Minibinder variants against a Roseimaritima hemerythrin-like protein

A histidine sits among leucines, isoleucines and charged side chains on the largely helical binding site of this target, a hemerythrin-like domain-containing protein from Roseimaritima. The starting binder has 63 residues in three helices.

Target sequence: MSEEKPGNRVTINAAFLQEIKADHQQLKELLDHLRQLSSQPQAIPNHCREYVDLLEQLCDQLAFHFTLEEAYGYFEDALESSPRLDNQACALRAQHAELFVLARDMADGAAQKNLQAVPHCEQLAEQFMTFDKALKAHESAELNLILAALEEDLGGGD

Starting binder: PSAMEILSEFYETFQRRQKENPGRDTNDILDELQEEFRKKYPGLTAENAGRLAYAVVKLMQNQ

In silico complex, binder last:
């Protein structure tokens, strides 16, 4: 069944929650592994192939992750009475492309550089830490949007 | 109640039900809670109930 129609959203149910849960588990495992290796850049030369493979897997998993978030539709759920939240949702959706470019640049750089040279590994690890910080901030902002949307629907007191 | 209070209640209810039903699929529990909370809070849309379930998955990611 096509998911291409504007305004159509996947309803959050047990089947979709299973996809979201599997996605988060895989993404967490990739990020934890990359965090471990990136915390000791001097050890990356002993794990060069693995590091490159993990960055490629991160790009694939991140693309899938953002596809699921966009199918959930919280970006396209125009809060008709709240232009501020709509602007936040649009900004968060735009960050998907920005984060993917950062991940792609890391994977491409890792594939092209001599990872037997520790300074190259230090540069990649720093890139990863910058990416990881941006991704964490993005995920926190998504949670905050969810809470803000809920508060709007509840009337926020009077 | 505030959005944070509803999320906290949702998360606490999820944790309690999971503990009481250790063999149950956590996604089935989240699906049930969405419907239960919509009945409890008439202003809660299906989309916002889904947002609560999604938020729980994100919070569990940090465990």
């Amino acid at each position: 069944m096509s998911e291409e129609k504007p305004g159509n959203r996947v309803t959050i149910n047990a089947a979709f929650l299973q996809e979201i849960k599997a996605d988060h588990q895989q993404l967490k495992e990739l990020l934890d592994h990359l965090r471990q290796l990136s915390s000791q850049p001097q050890a990356i030369p002993n794990h060069c192939r693995e590091y490159v493979d993990l960055l490629e897997q991160l790009c694939d998993q991140l693309a899938f992750h953002f596809t699921l978030e966009e199918a959930y539709g919280y970006f396209e759920d125009a809060l008709e009475s709240s232009p501020r939240l709509d602007n936040q949702a649009c900004a968060l959706r735009a960050q998907h492309a920005e984060l993917f470019v950062l991940a792609r640049d890391m994977a491409d750089g890792a594939a092209q550089k001599n990872l037997q040279a520790v300074p190259h590994c230090e540069q990649l690890a720093e890139q990863f830490m910058t990416f990881d910080k941006a991704l964490k901030a993005h995920e926190s902002a998504e949670l905050n949007l969810i809470l803000a949307a809920l508060e709007e629907d509840l009337g926020g007191g009077d | 109640p505030s959005a944070m209070e509803i999320l906290s209640e949702f998360y606490e209810t999820f944790q309690r039900r999971q503990k009481e039903n250790p063999g149950r699929d956590t996604n089935d529990i989240l699906d049930e809670l969405q419907e239960e909370f919509r009945k409890k809070y008439p202003g809660l849309t299906a989309e916002n109930a889904g947002r609560l379930a999604y938020a729980v998955v994100k919070l569990m990611q940090n465990q």

All structures and effects described here are model predictions, and none has been measured in an experiment. Mutations always refer to the binder, and each variant is compared with the parent sequence, the best design up to that point.

Variant 1. Carrying N48Q, the binder is predicted to attach to the target less firmly. In helix 3, binder Asn48 packs against target Leu150 and hydrogen-bonds to target Asp153. Glutamine keeps the amide but adds a methylene. The variant cannot be placed reliably on the target, so the cause of the loss is unclear, and the parent stays.

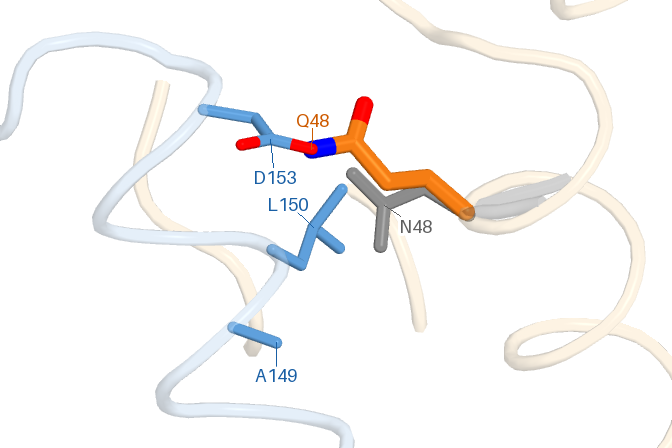
N48Q, overlaid on the parent's pose near target Leu150 and Asp153, with the old side chain gray, the new one orange and target residues blue. Here and below, any dashes link polar atoms that lie close in one sampled model; the discussion ignores those that don't recur across predictions.

Variant 2. The N27Y substitution greatly enhances predicted affinity. In helix 2, binder Asn27 lies against target Ala14, Leu17 and Gln18, whereas tyrosine meets Leu17, Ile20 and Lys21. The ring probably covers this partly nonpolar patch better than a small amide does. Binder Asp25 also gains a hydrogen bond to target Gln18. N27Y is carried forward.

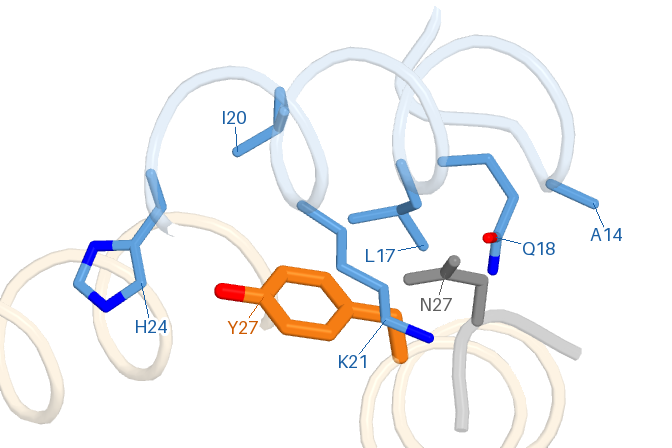
N27Y with target Leu17, Gln18, Ile20 and Lys21.

Variant 3. If R51T is made, binding is predicted to be poorer. In helix 3, binder Arg51 forms a salt bridge with target Asp153 and lies along Asp77, Ile146, Ala149 and Leu150. Threonine keeps Leu150 and hydrogen-bonds to target Tyr72, which apparently does not repay the lost charge and reach in this background. The parent is retained.

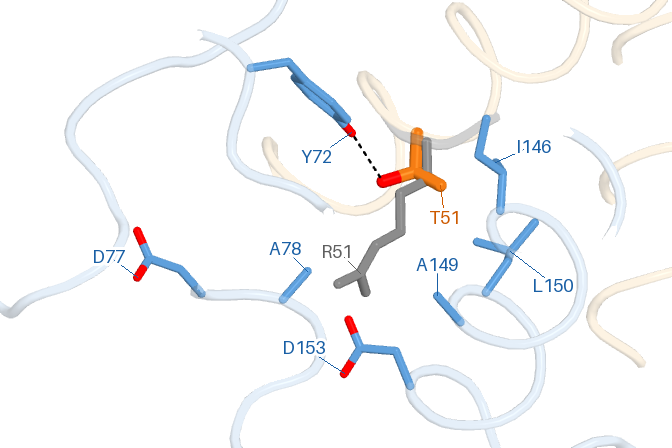
R51T with target Tyr72, Asp77, Leu150 and Asp153.

Variant 4. Of the parent sequence and the L30F variant, the better predicted binder is the parent, by a wide margin. Binder Leu30, in helix 2, only grazes target Leu17. Phenylalanine makes fuller contact, but the binder shifts and its Asp25 loses target Gln18 and Lys21. The ring may be too bulky to fit without displacing the helix. L30F is dropped.

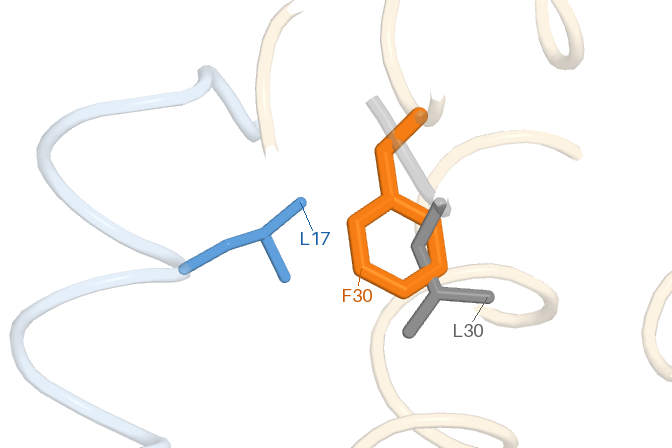
L30F beside target Leu17.

Variant 5. Curator note — with D31N/Q61Y in place, the binder plausibly binds worse, according to the prediction. In helix 2, binder Asp31 hydrogen-bonds to the backbone of target Ala14, a bond that asparagine does not keep. In helix 3, binder Gln61 hydrogen-bonds to target His24, while tyrosine instead packs against His24, Gln25 and Lys28. The binder also shifts. Either mutation could be responsible, and neither is kept.

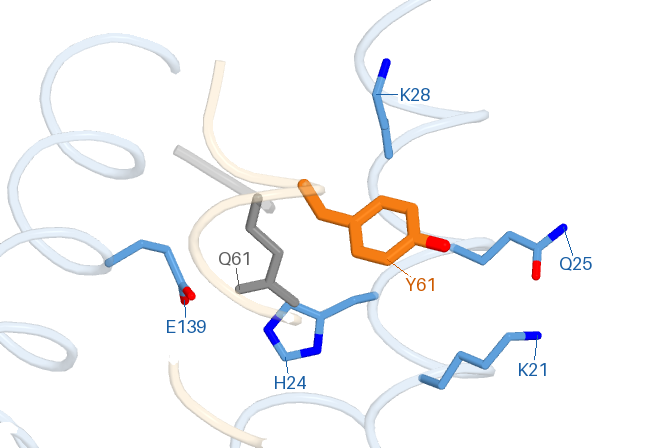
Q61Y with target His24, Gln25 and Lys28.

Variant 6. Carrying D31E, the binder is expected to hold the target less firmly. Glutamate preserves the charge and still touches target Ala14, but loses the backbone hydrogen bond and the contact with target Leu17. Since asparagine also loses that bond, it seems to need both the length and the charge of aspartate. The parent stands.

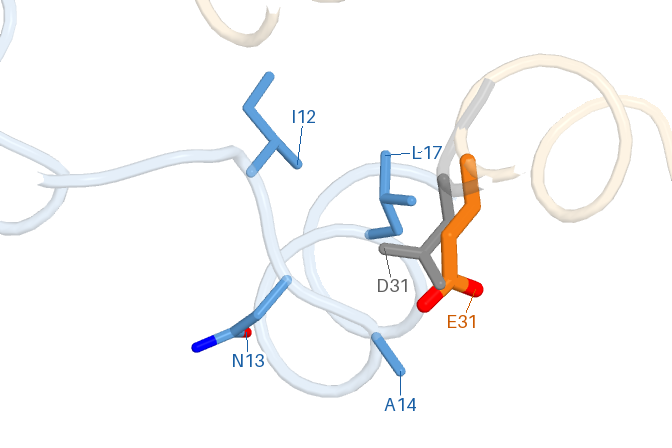
D31E with target Ala14 and Leu17.

Variant 7. The E47D/N48Q pair is roughly neutral for predicted affinity. In helix 3, binder Glu47 forms a salt bridge with target Arg9 but also lies near the like-charged target Asp77, and the shorter aspartate has no lasting contact with either. Binder Gln48 keeps target Leu154 and exchanges Leu150 for Asp153. Gains and losses may cancel, and the parent is unchanged.

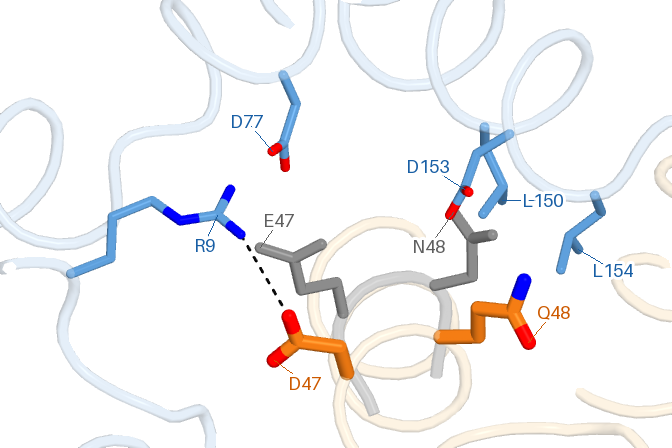
E47D/N48Q with target Arg9, Asp77, Leu150, Asp153 and Leu154.

Variant 8. If G50E/L52R is introduced, binding is likely to be far poorer in the model. Both positions are in helix 3. Binder Gly50 lightly touches target Ile12 and Tyr72, and glutamate adds no firm contact. Binder Leu52 rests on target Leu150, which arginine abandons, and the binder shifts. Charged side chains probably suit these nonpolar surroundings badly, though their separate costs are unknown. Both are discarded.

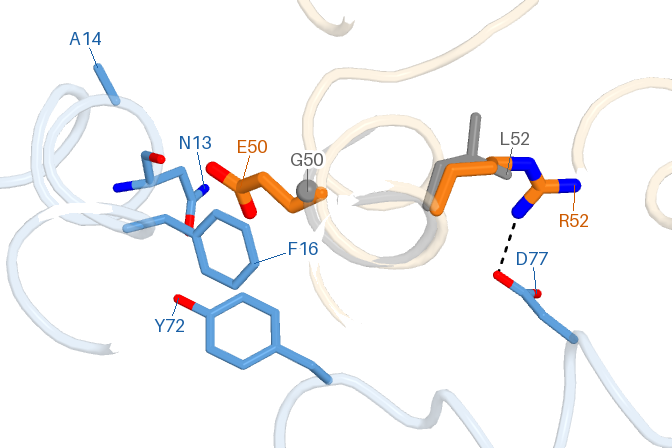
G50E/L52R, with the parent overlaid on the new pose, near target Phe16, Tyr72 and Asp77.

Variant 9. Between the parent sequence and the N48Q/Q61F variant, the prediction favors the variant. Binder Phe61 gives up the hydrogen bond to target His24 but spreads over His24, Leu27, Lys28 and Glu139. Binder Gln48 hydrogen-bonds to target Asp153. The broad ring contact is a plausible source of the gain, but Q61F is not tested alone, and the similar tyrosine appears only in a losing pair. Both mutations are carried forward.

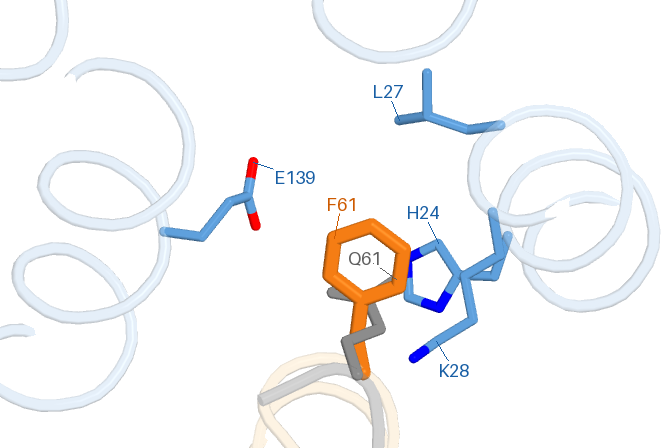
Q61F with target His24, Leu27, Lys28 and Glu139.

Variant 10. Curator note — with Y27L/R51T in place, the modelled binder plausibly binds worse. Binder Leu27 keeps the tyrosine's contacts with target Leu17 and Lys21 and adds Gln18. Binder Thr51 forfeits the arginine's salt bridges to target Asp77 and Asp153, and the binder shifts. The loss resembles that with R51T alone, so it says little about Leu27. The parent is kept.

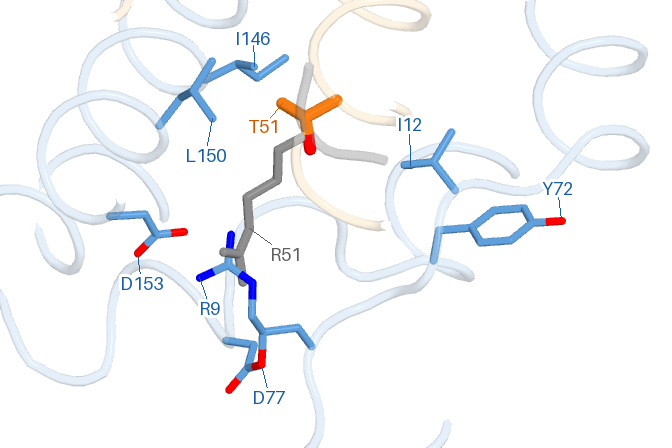
R51T with target Arg9, Asp77, Ile146 and Asp153.

Variant 11. Carrying T26D/Y27L/R51T/N62L, the binder is predicted to attach more firmly. In helix 2, binder Thr26 has no stable contact, whereas aspartate forms a salt bridge with target Lys21. Near the end of helix 3, binder Leu62 replaces a hydrogen bond to the backbone of target Ser140 with packing against Glu139 and Ser140. Binder Leu27 sits as in variant 10, and binder Thr51 trades the arginine's salt bridges for a hydrogen bond to target Tyr72. Only T26D and N62L distinguish this from variant 10, so the two share the credit for the reversal. All four mutations are carried forward.

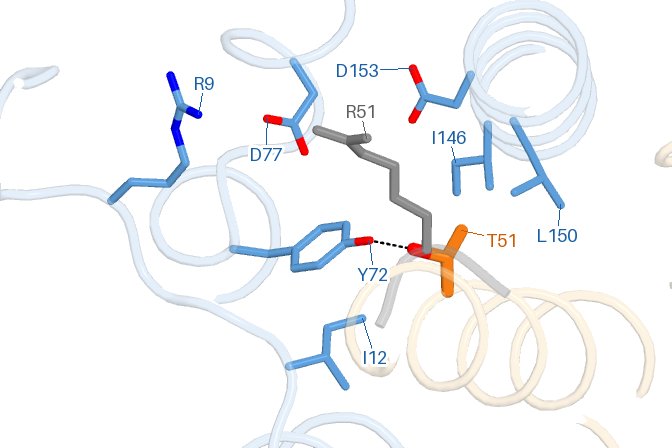
R51T with target Tyr72, Asp77 and Asp153.

Variant 12. The L7F/Q34M pair enhances computed affinity. In helix 1, binder Phe7 packs against target Leu147, as leucine does. In helix 2, binder Met34 only brushes target Leu17, as glutamine does. Binder Gln48 regains a hydrogen bond to target Asp153, but the contacts otherwise do little to explain the gain. Both mutations join the parent sequence.

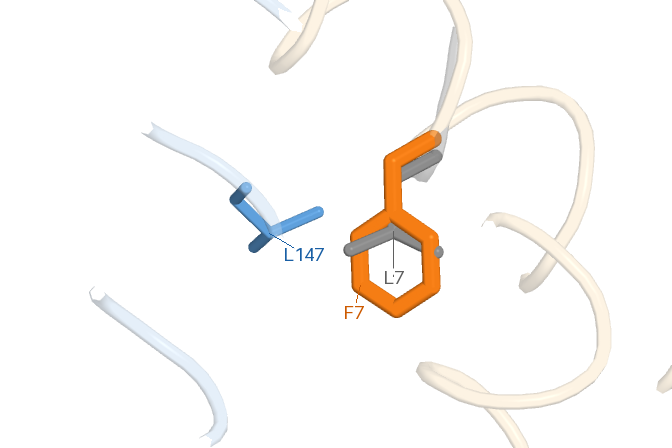
L7F beside target Leu147.

Variant 13. If T51M/Y54F/A55V/F61D is made in helix 3, predicted binding is much poorer. Binder Met51 reaches target Ala149 and Leu150, Phe54 adds target Tyr74 to the tyrosine's Ile20 and Ile146, and Val55 presses more fully on target Leu143, Ile146 and Leu147. Binder Asp61, however, keeps only target His24, losing Leu27, Lys28, Leu31 and Glu139. Removal of this ring is the likeliest cause, though it is not isolated. None is kept.

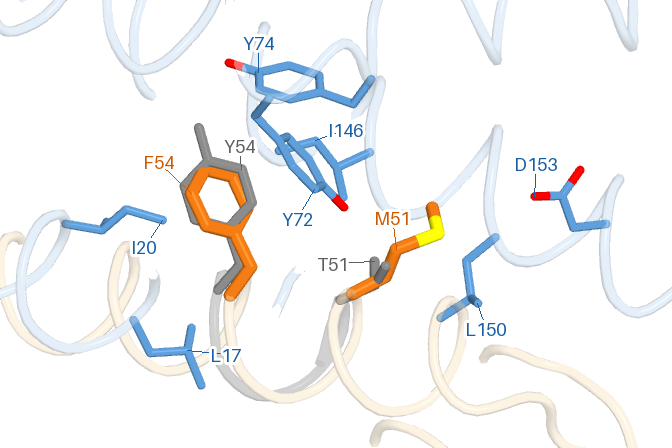
Y54F and T51M with target Ile20, Tyr74, Ile146 and Leu150.

Variant 14. Of the parent sequence and the E47D/A55L variant, neither is clearly the better predicted binder. Binder Asp47 again loses the salt bridge to target Arg9. Binder Leu55 packs against target Leu143, Ile146 and Leu147, which alanine hardly reaches. The extra packing may offset the lost charge pair, or both may matter little. The parent remains.

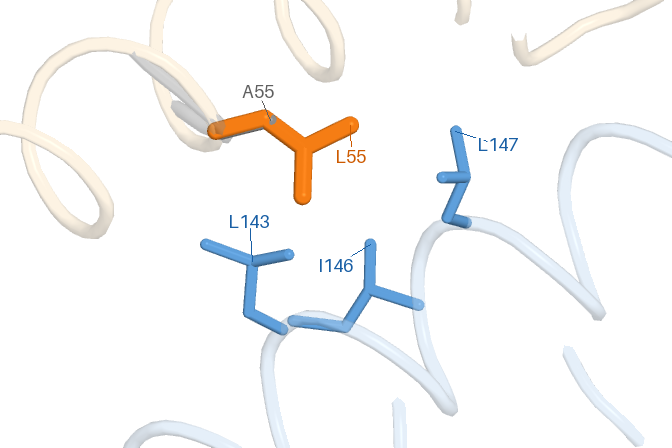
A55L with target Leu143, Ile146 and Leu147.

Variant 15. Curator note — with M4I/T51I/A53K/A55I in place, the binder is expected to bind worse. In helix 1, binder Ile4 stays as marginal as the methionine. Binder Ile51 gains packing on target Tyr74 and Leu150, and Ile55 on target Leu143, Ile146 and Leu147. Binder Lys53 brings a charge to where alanine meets target Leu17, while binder Val57 and Lys58 loosen from target His24. Crowding or the new charge could explain the loss. The set is dropped.

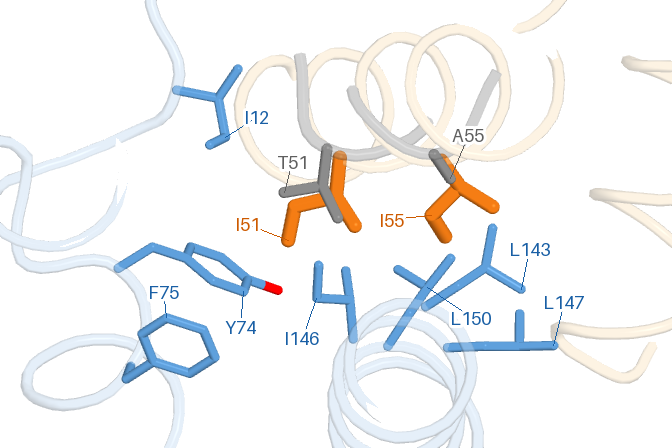
T51I and A55I with target Tyr74, Leu143, Ile146, Leu147 and Leu150.

Variant 16. Carrying L44V/F61E, the binder is predicted to attach far less firmly. Binder position 44, in a loop, scarcely meets target Leu154 with either side chain. Binder Glu61 retains only target His24 out of the ring's broad footprint, and binder Lys58 loses its hydrogen bond to that histidine. As in variant 13, an acid appears to be a poor replacement for the ring, perhaps also because target Glu139 is close. Neither mutation is kept.

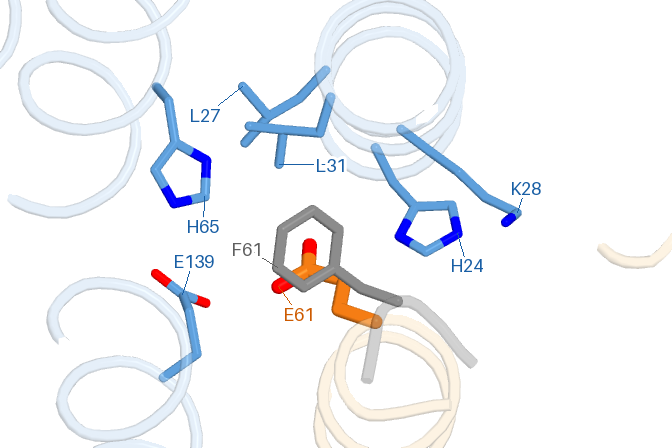
F61E with target His24, Leu27, Lys28, Leu31 and Glu139.

The best design overall is variant 12. It carries L7F/T26D/N27L/Q34M/N48Q/R51T/Q61F/N62L relative to the start, is predicted to bind far better, and has a confidently modelled interface.

Final binder: PSAMEIFSEFYETFQRRQKENPGRDDLDILDELMEEFRKKYPGLTAEQAGTLAYAVVKLMFLQ

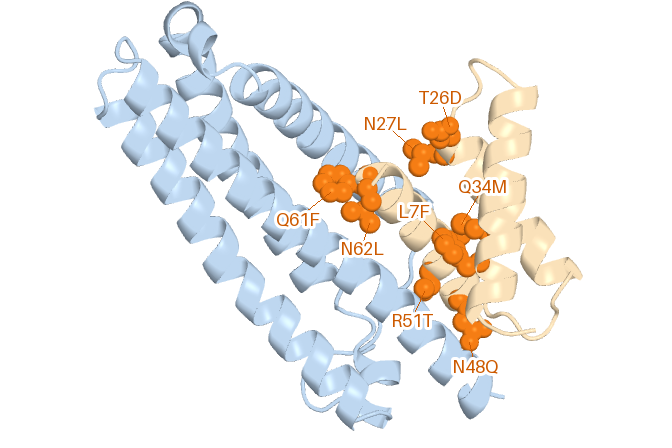
The final complex, with the target pale blue, the binder pale orange and side chains that differ from the start as orange spheres.

The predictions favor nonpolar packing on this target, edged with matched charges. Binder position 61 does best with phenylalanine across target His24, Leu27 and Leu31. Position 27 favors a sizeable hydrophobic side chain against target Leu17 and Lys21: tyrosine gives a large predicted gain, and leucine serves in the final combination. Binder Asp26 beside target Lys21 and binder Leu62 against target Glu139 and Ser140 are favored as a pair. Binder Tyr54 and Val57 cover target Ile20, Leu52 covers target Leu150, and Phe7 covers target Leu147. Binder Lys58 pairs with target Glu69, Glu139 and Glu142, although it is never varied.

The predictions disfavor phenylalanine at binder position 30 and glutamate in place of binder Asp31. Acids at 61 and new charges at 50, 52 or 53 also look unfavorable, though they appear only in combinations. Larger side chains at 55 add contacts without a predicted gain in any combination tried. Gln48 and Thr51 each lower predicted binding alone yet belong to the best design, so these positions are best judged together with the rest of the sequence.